# Changing a minibinder for an SCP2 domain protein

The target is the SCP2 sterol-binding domain-containing protein from Saprospiraceae bacterium.

Target sequence: MTVKEFLNNLPNRVEPEALAGKESLFHFEISGEDGGDYTVKIADNQIEVMDGLVGDAKCTVKAKSKNFLKVINGETKAMMAVMMGKVKISNLSEMMEFAKYLGF

Starting binder: SEISIDEFIDDLTEYFEEEKEEGDSSDFGKSLLAAVKAGDKKKVLELLEAKHETNPEQSELLKIILDALRKDNQ

Structure prediction before any mutation:
Amino acid sequence: MTVKEFLNNLPNRVEPEALAGKESLFHFEISGEDGGDYTVKIADNQIEVMDGLVGDAKCTVKAKSKNFLKVINGETKAMMAVMMGKVKISNLSEMMEFAKYLGF
Amino acid sequence: SEISIDEFIDDLTEYFEEEKEEGDSSDFGKSLLAAVKAGDKKKVLELLEAKHETNPEQSELLKIILDALRKDNQ
């Protein structure tokens, strides 16, 4: 499973009712094999995923694709990955609020 | 939420077992691993405190971890 495949599936992982009243925008800057730049917008009871860095993000996630995939696959706990510098998060409070919708 | 030092060390042990297959480790990671192998809980806390003071990118997370661990050590 690639980073793009994982992110593009996020809208299918969440019930619209769980997103009621929630708004945010995330940038994912994933380097390495099968990486890329992505935007994940949470608004209007849905998650929208876009190629590239669109809009003004409240939180930016930076990682190598291998390290990102280890976290979302459950091989590495997110706290350990962030503490050890394998995943960088610009706004920890925003990420903690939306982590379950983003697969963390 | 609060994290016990024993739970944190278990999580570190699991992380290092996974990282061993990759062969990739930083100086911070190597020092943490040595402290965990020695059973030196005080050294683990000292290493986290030093990292928090010297690494602004991870400062918010390390503060949360240290605050949770300090309550457990009281």
């Amino acid at each position: 499973m690639t980073v793009k495949e994982f992110l593009n599936n996020l809208p299918n992982r969440v019930e619209p009712e769980a997103l009621a009243g929630k708004e945010s925008l995330f940038h994912f800057e994933i380097s390495g094999e099968d990486g890329g730049d992505y935007t994940v917008k949470i608004a209007d009871n849905q998650i929208e995923v876009m190629d590239g860095l669109v809009g003004d993000a409240k939180c930016t996630v930076k990682a190598k694709s291998k390290n990102f995939l280890k976290v979302i696959n459950g091989e590495t706990k997110a706290m350990m990955a962030v503490m050890m510098g394998k995943v960088k998060i610009s706004n920890l409070s925003e990420m903690m609020e939306f982590a379950k919708y983003l697969g963390f | 939420s609060e994290i016990s030092i024993d739970e944190f060390i278990d999580d570190l042990t699991e992380y290092f077992e996974e990282e061993k297959e990759e062969g990739d480790s930083s100086d911070f990671g190597k020092s943490l691993l040595a402290a965990v192998k020695a059973g030196d809980k005080k050294k683990v806390l000292e290493l986290l405190e030093a990292k928090h003071e010297t690494n602004p990118e991870q400062s918010e997370l390390l503060k949360i971890i240290l605050d949770a661990l300090r309550k457990d050590n009281q």

Every structure and effect on binding described here comes from computation rather than experiment.

## Trial 1: I5M, D72S

What do I5M in the binder's helix 1 and D72S in helix 4 do? Predicted affinity increases, and this design becomes the incumbent. Neither position touches the target steadily, before or after, and some packing elsewhere is lost, so the contacts do not explain the gain.

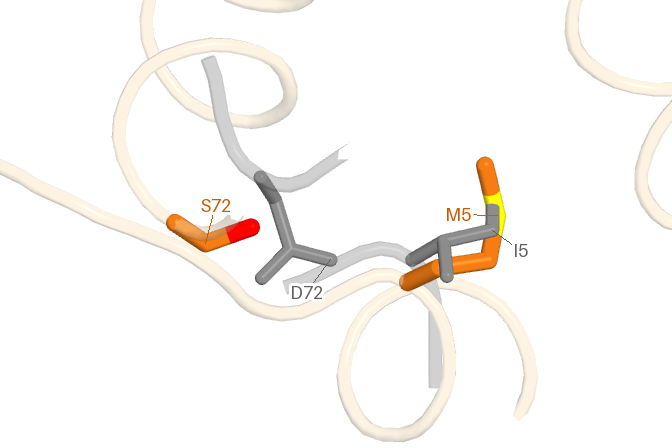
I5M and D72S, with old side chains gray and new ones orange; target residues, blue in close-ups, are too distant to appear. These views use one predicted model apiece and draw its polar contacts as dashes; the discussion ignores those that don't recur across predictions.

## Trial 2: I3F, E18K, D24V, L61W

How does the binder fare with I3F, E18K, D24V and L61W? The modelled interaction gets much weaker, so the incumbent stays. No reliable binding arrangement emerges. Binder Leu61, in helix 4, rests against target Val82, Met83 and Leu92, where tryptophan may be too bulky. Valine also cannot keep the salt bridge from binder Asp24 to target Lys86.

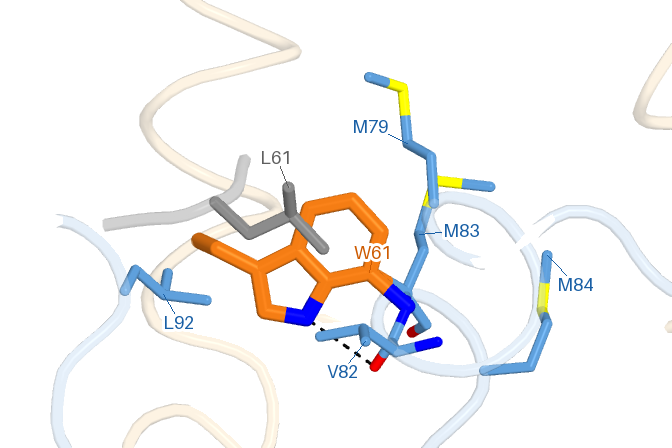
L61W with target Met79, Val82, Met83, Met84 and Leu92.

## Trial 3: I3V, F8M, E18K, E57V

What about I3V, F8M, E18K and E57V? They are predicted to be severely damaging and are dropped. The binder's placement becomes uncertain, leaving only the old contacts as clues. The binder loses both the Phe8 ring that lies against target Met79, Met80 and Met83 and the Glu57 charge that pairs with target Lys88.

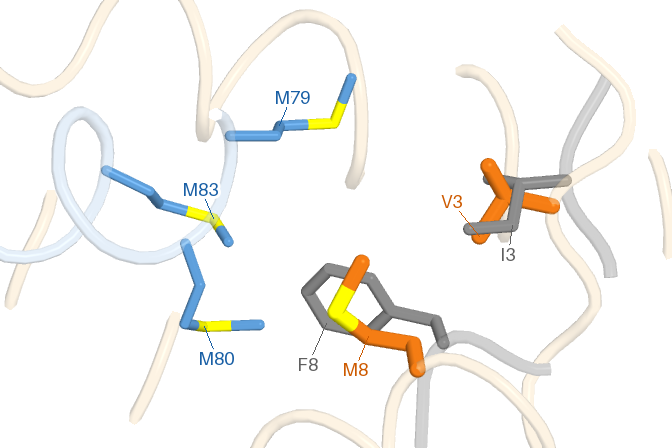
F8M and I3V with target Met79, Met80 and Met83.

## Trial 4: Y15E, E18K

What happens when helix 1 takes Y15E and E18K? Predicted affinity decreases sharply, and neither is kept. Although no dependable complex is obtained, lysine should relieve the repulsion between binder Glu18 and target Glu75. The likelier problem is replacing binder Tyr15, which covers target Thr76, Met80 and Met84, with a charge ill suited to that largely nonpolar surface.

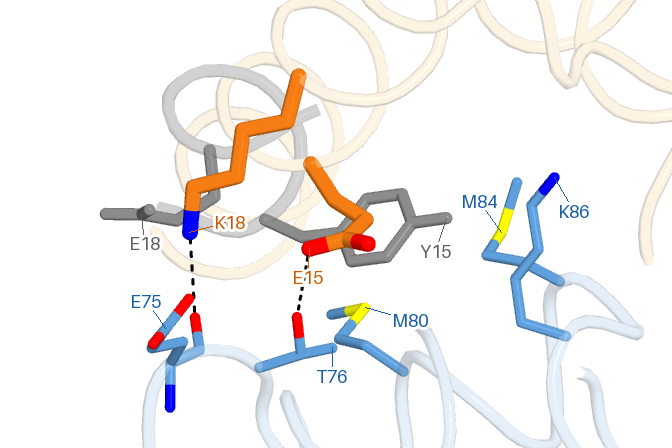
Y15E and E18K with target Glu75, Thr76, Met80, Met84 and Lys86.

## Trial 5: D11Y, E19Q, E60R, L61Y

Where do D11Y, E19Q, E60R and L61Y lead? They are predicted to impair binding greatly, and the incumbent stands. The new contacts cannot be established. Binder Asp11 and Glu19 give up charges that pair with target Lys77 and Lys86, while larger residues replace binder Glu60 and Leu61 beside target Leu92. Lost attraction and crowding are both plausible.

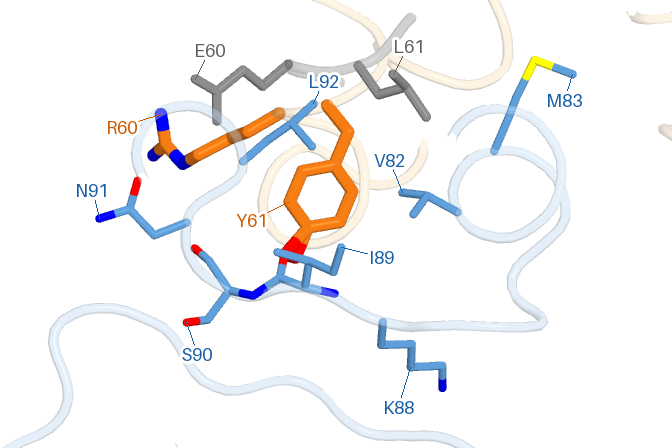
L61Y and E60R with target Val82, Met83 and Lys88 through Leu92.

## Trial 6: L32F, E57R

What follows from L32F in helix 2 and E57R in helix 4? The modelled interaction gets far weaker, with no trustworthy placement, and both are discarded. Phenylalanine may crowd the spot where binder Leu32 meets target Met84. Arginine puts a positive charge where binder Glu57 pairs with target Lys88, possibly turning attraction into repulsion.

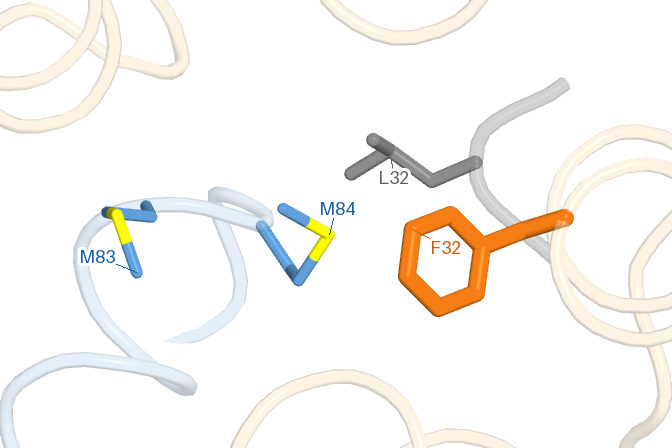
L32F with target Met83 and Met84.

## Trial 7: E14N, E18Q, E57I, Q58S

How do E14N, E18Q, E57I and Q58S play out? Predicted affinity decreases steeply, leaving the incumbent in place. The complex is too uncertain to read. Serine may be too short to reproduce binder Gln58's hydrogen bonds to the backbone of target Val82 and Met83, and removing three acids may lessen attraction to this lysine-rich face.

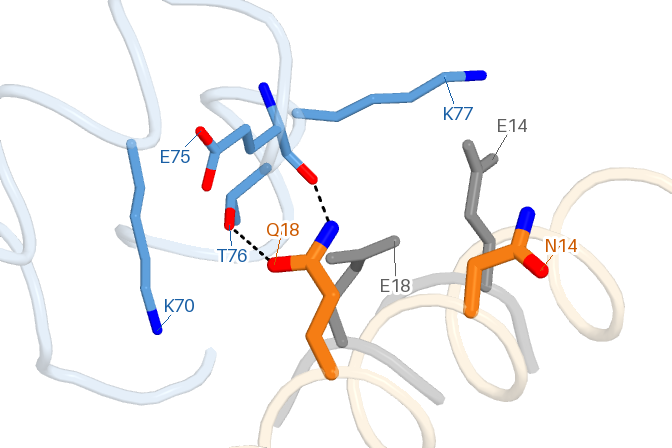
E18Q and E14N with target Lys70, Glu75, Thr76 and Lys77.

## Trial 8: M5I, L12A, E18N, K51E

What comes of M5I, L12A and E18N in helix 1, with K51E in helix 3? The set is predicted to be advantageous and gives a new incumbent.

Binder Asn18 donates a hydrogen bond to the backbone of target Glu75, where glutamate faced a like charge. Binder Ala12 still touches target Met80, and binder Phe28 and Gln58 gain packing against target Met83, though contacts from binder Leu32 to target Met84 and binder Glu60 to target Ser93 disappear. Positions 5 and 51 remain off the interface. Asn18 is an appealing explanation, but its effect is not isolated.

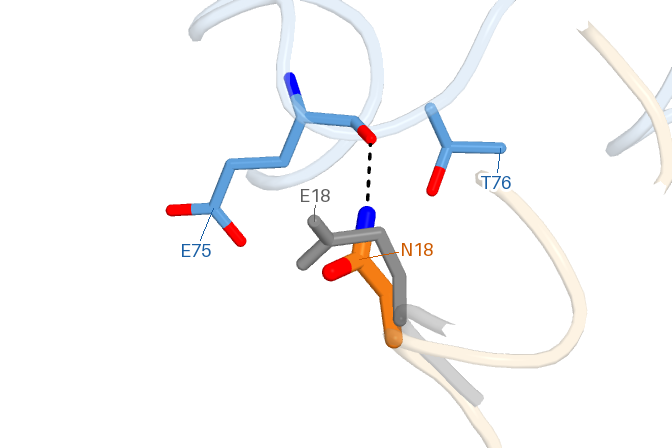
E18N with target Glu75 and Thr76.

## Trial 9: A12L, L48I, E57V, I64V

What if A12L restores leucine alongside L48I, E57V and I64V? This is predicted to impair binding severely, so none is retained. Binder Ile64 sits against target Met96, which the shorter valine only grazes. Binder Phe28 leaves target Met83, and the salt bridge to target Lys88 goes, while binder positions 12 and 48 keep their contacts. Looser nonpolar packing may contribute to the loss.

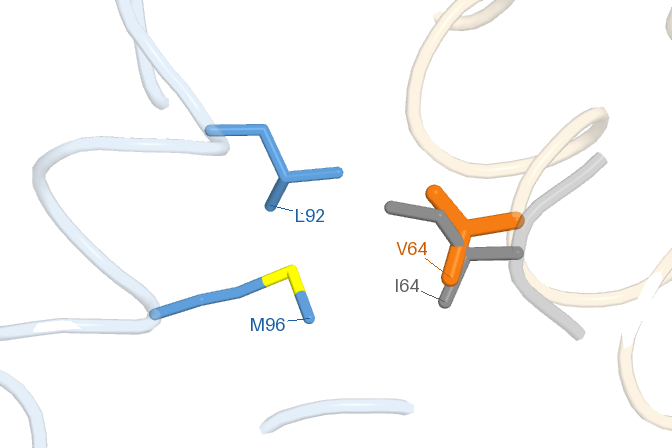
I64V with target Leu92 and Met96.

## Trial 10: I5M, L47V

How does I5M fare when paired with L47V in helix 3? The modelled interaction gets stronger, and both enter the incumbent. Neither site has a lasting target contact, though binder Glu22 gains a salt bridge to target Lys66. Any effect is presumably indirect, and gains have now accompanied swaps in both directions at position 5.

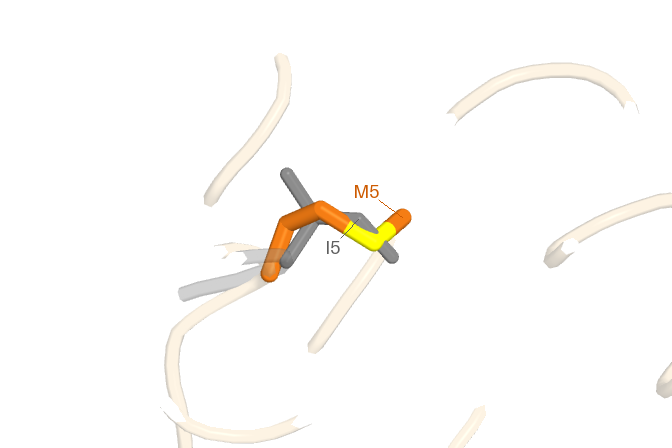
I5M, with no target residue near enough to draw.

## Trial 11: E22D, T54V

What do E22D in a loop and T54V in helix 3 bring? Predicted affinity is about the same, and the incumbent stays. The shorter binder Asp22 loses the bridge to target Lys66, while binder Glu14 gains one to target Lys77, perhaps compensating. Position 54 makes no steady target contact either way.

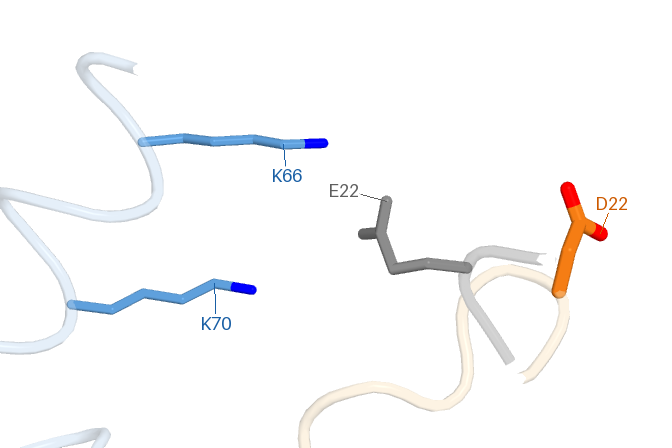
E22D with target Lys66 and Lys70.

## Trial 12: I3E, F28V

What is the effect of I3E in the opening loop and F28V in helix 2? The pair is predicted to be highly damaging and is dropped. Binder Ile3 leans on target Met79, and binder Phe28 on target Met83 and Met84; neither replacement keeps those contacts. Glutamate probably suits a methionine neighbour poorly, and valine lacks the ring's reach.

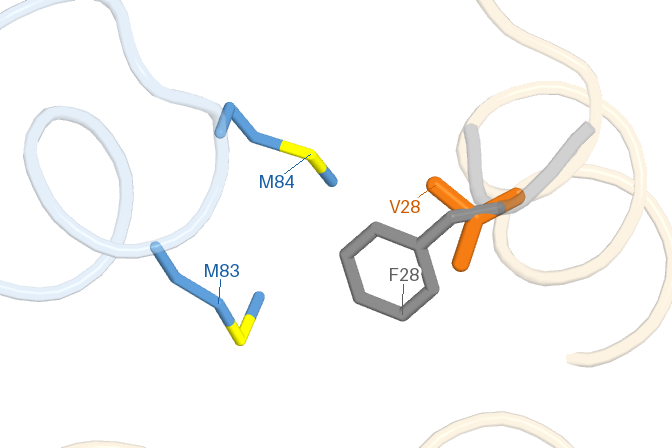
F28V with target Met83 and Met84.

## Trial 13: F8V, A12I, D24Y, L61V

How does the design respond to F8V, A12I, D24Y and L61V? Predicted affinity decreases greatly, and the incumbent holds. Binder Val8 loses the ring's contacts with target Met79 and Met83, and binder Ile12 only brushes target Met80 and Met83. Binder Gln58 also loses its hydrogen bond to target Val82. Since binder Val61 keeps leucine's partners and position 24 stays out of contact, disturbed packing along helix 1 is a reasonable suspect.

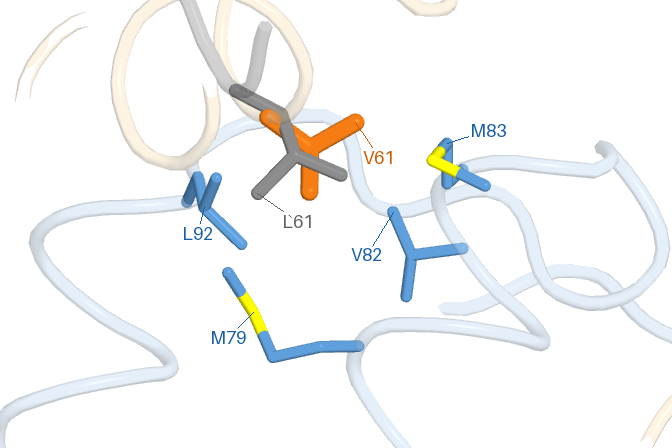
L61V with target Met79, Val82, Met83 and Leu92.

## Trial 14: I3L, E22D

What about the loop changes I3L and E22D? They are predicted to be tolerated, with no clear gain, and are not carried forward. Binder Leu3 preserves the contact with target Met79, and this time binder Asp22 does reach target Lys66. Keeping each site's chemical character appears sufficient here.

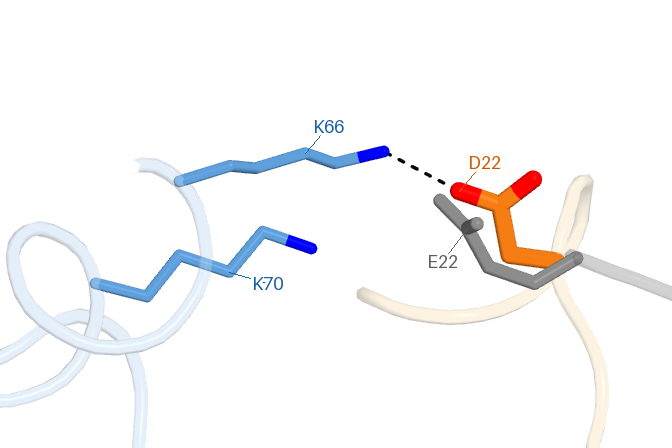
E22D with target Lys66 and Lys70.

## Trial 15: H52V, E57D

Where do H52V in helix 3 and E57D in helix 4 leave the design? The modelled interaction is essentially unchanged, so the incumbent remains. Binder position 52 stays off the interface, and binder Asp57 gives up the salt bridge to target Lys88. That bridge therefore seems dispensable, although the negative charge might still matter.

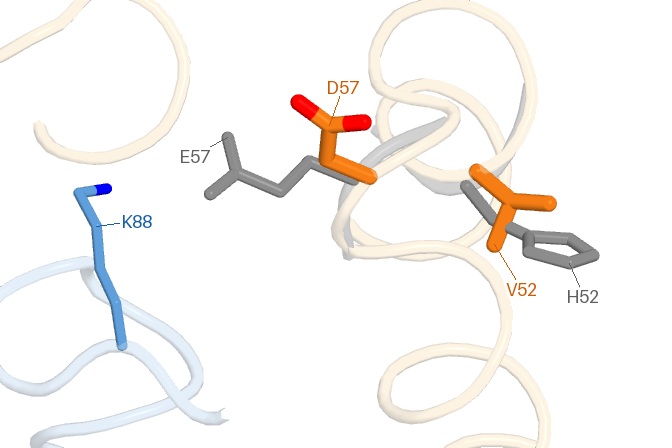
E57D and H52V with target Lys88.

## Trial 16: F16P, I64H

What happens with F16P in helix 1 and I64H in helix 4? They are predicted to impair binding heavily, and neither is adopted. Binder Pro16 loses phenylalanine's contact with target Met84, and binder Asn18 loses its hydrogen bond to target Glu75, consistent with proline distorting the helix. Binder His64 still meets target Met96, but is more polar than isoleucine.

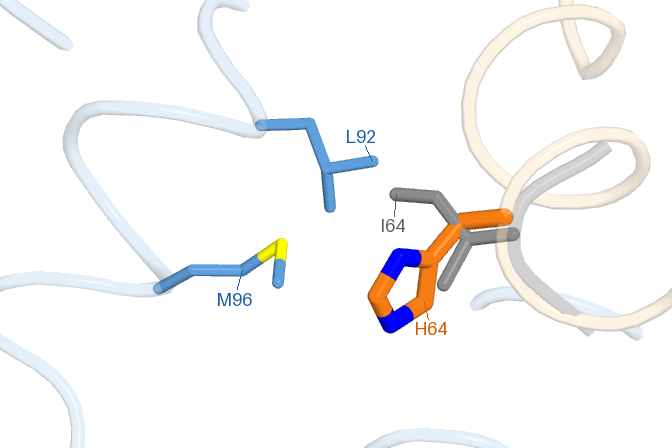
I64H with target Leu92 and Met96.

## Trial 17: E14Q, F28W

What results from E14Q in helix 1 and F28W in helix 2? Predicted affinity holds roughly level, and the incumbent is retained. Binder Trp28 covers target Met83 and Met84 as phenylalanine does, suggesting room for a larger ring. Binder Gln14 turns a glancing contact into hydrogen bonds to the backbone of target Gly74 and Glu75. Meanwhile, a salt bridge forms at target Lys86 and another breaks at target Lys66.

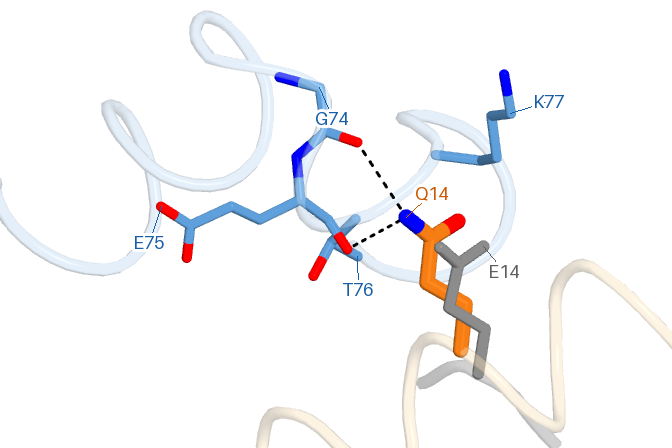
E14Q with target Gly74, Glu75, Thr76 and Lys77.

## The design with I5M, L12A, E18N, L47V, K51E and D72S

The best design comes from trial 10. Its complex is modelled with confidence, and it is predicted to bind far better than the starting binder.

Final sequence: SEISMDEFIDDATEYFENEKEEGDSSDFGKSLLAAVKAGDKKKVLEVLEAEHETNPEQSELLKIILDALRKSNQ

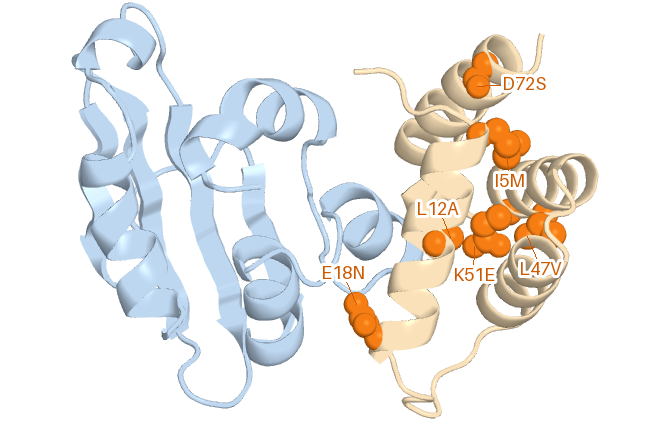
The final complex, with the target pale blue, the binder pale orange and side chains that differ from the start as orange spheres.

## What does this target want from a binder?

The predictions favor nonpolar cover for target Met79, Met80, Met83 and Met84. The binder supplies it through aromatic Phe8, Tyr15, Phe16 and Phe28, with tryptophan tolerated at 28, isoleucine or leucine at 3, and alanine sufficient at 12. In helix 4, aliphatic Leu61, Leu62, Ile64 and Ile65 share that patch and extend the cover to target Val82, Leu92 and Met96.

Around the edge, the favored design uses neutral amides, binder Asn18 and Gln58, to bond to the target's backbone, and acids to face its lysines, though individual salt bridges appear exchangeable.

The predictions disfavor combinations that remove the aromatic rings, markedly resize binder Leu61, put proline in helix 1, or place positive charge beside target lysines. Because every trial combines changes, these preferences for single positions remain inferences.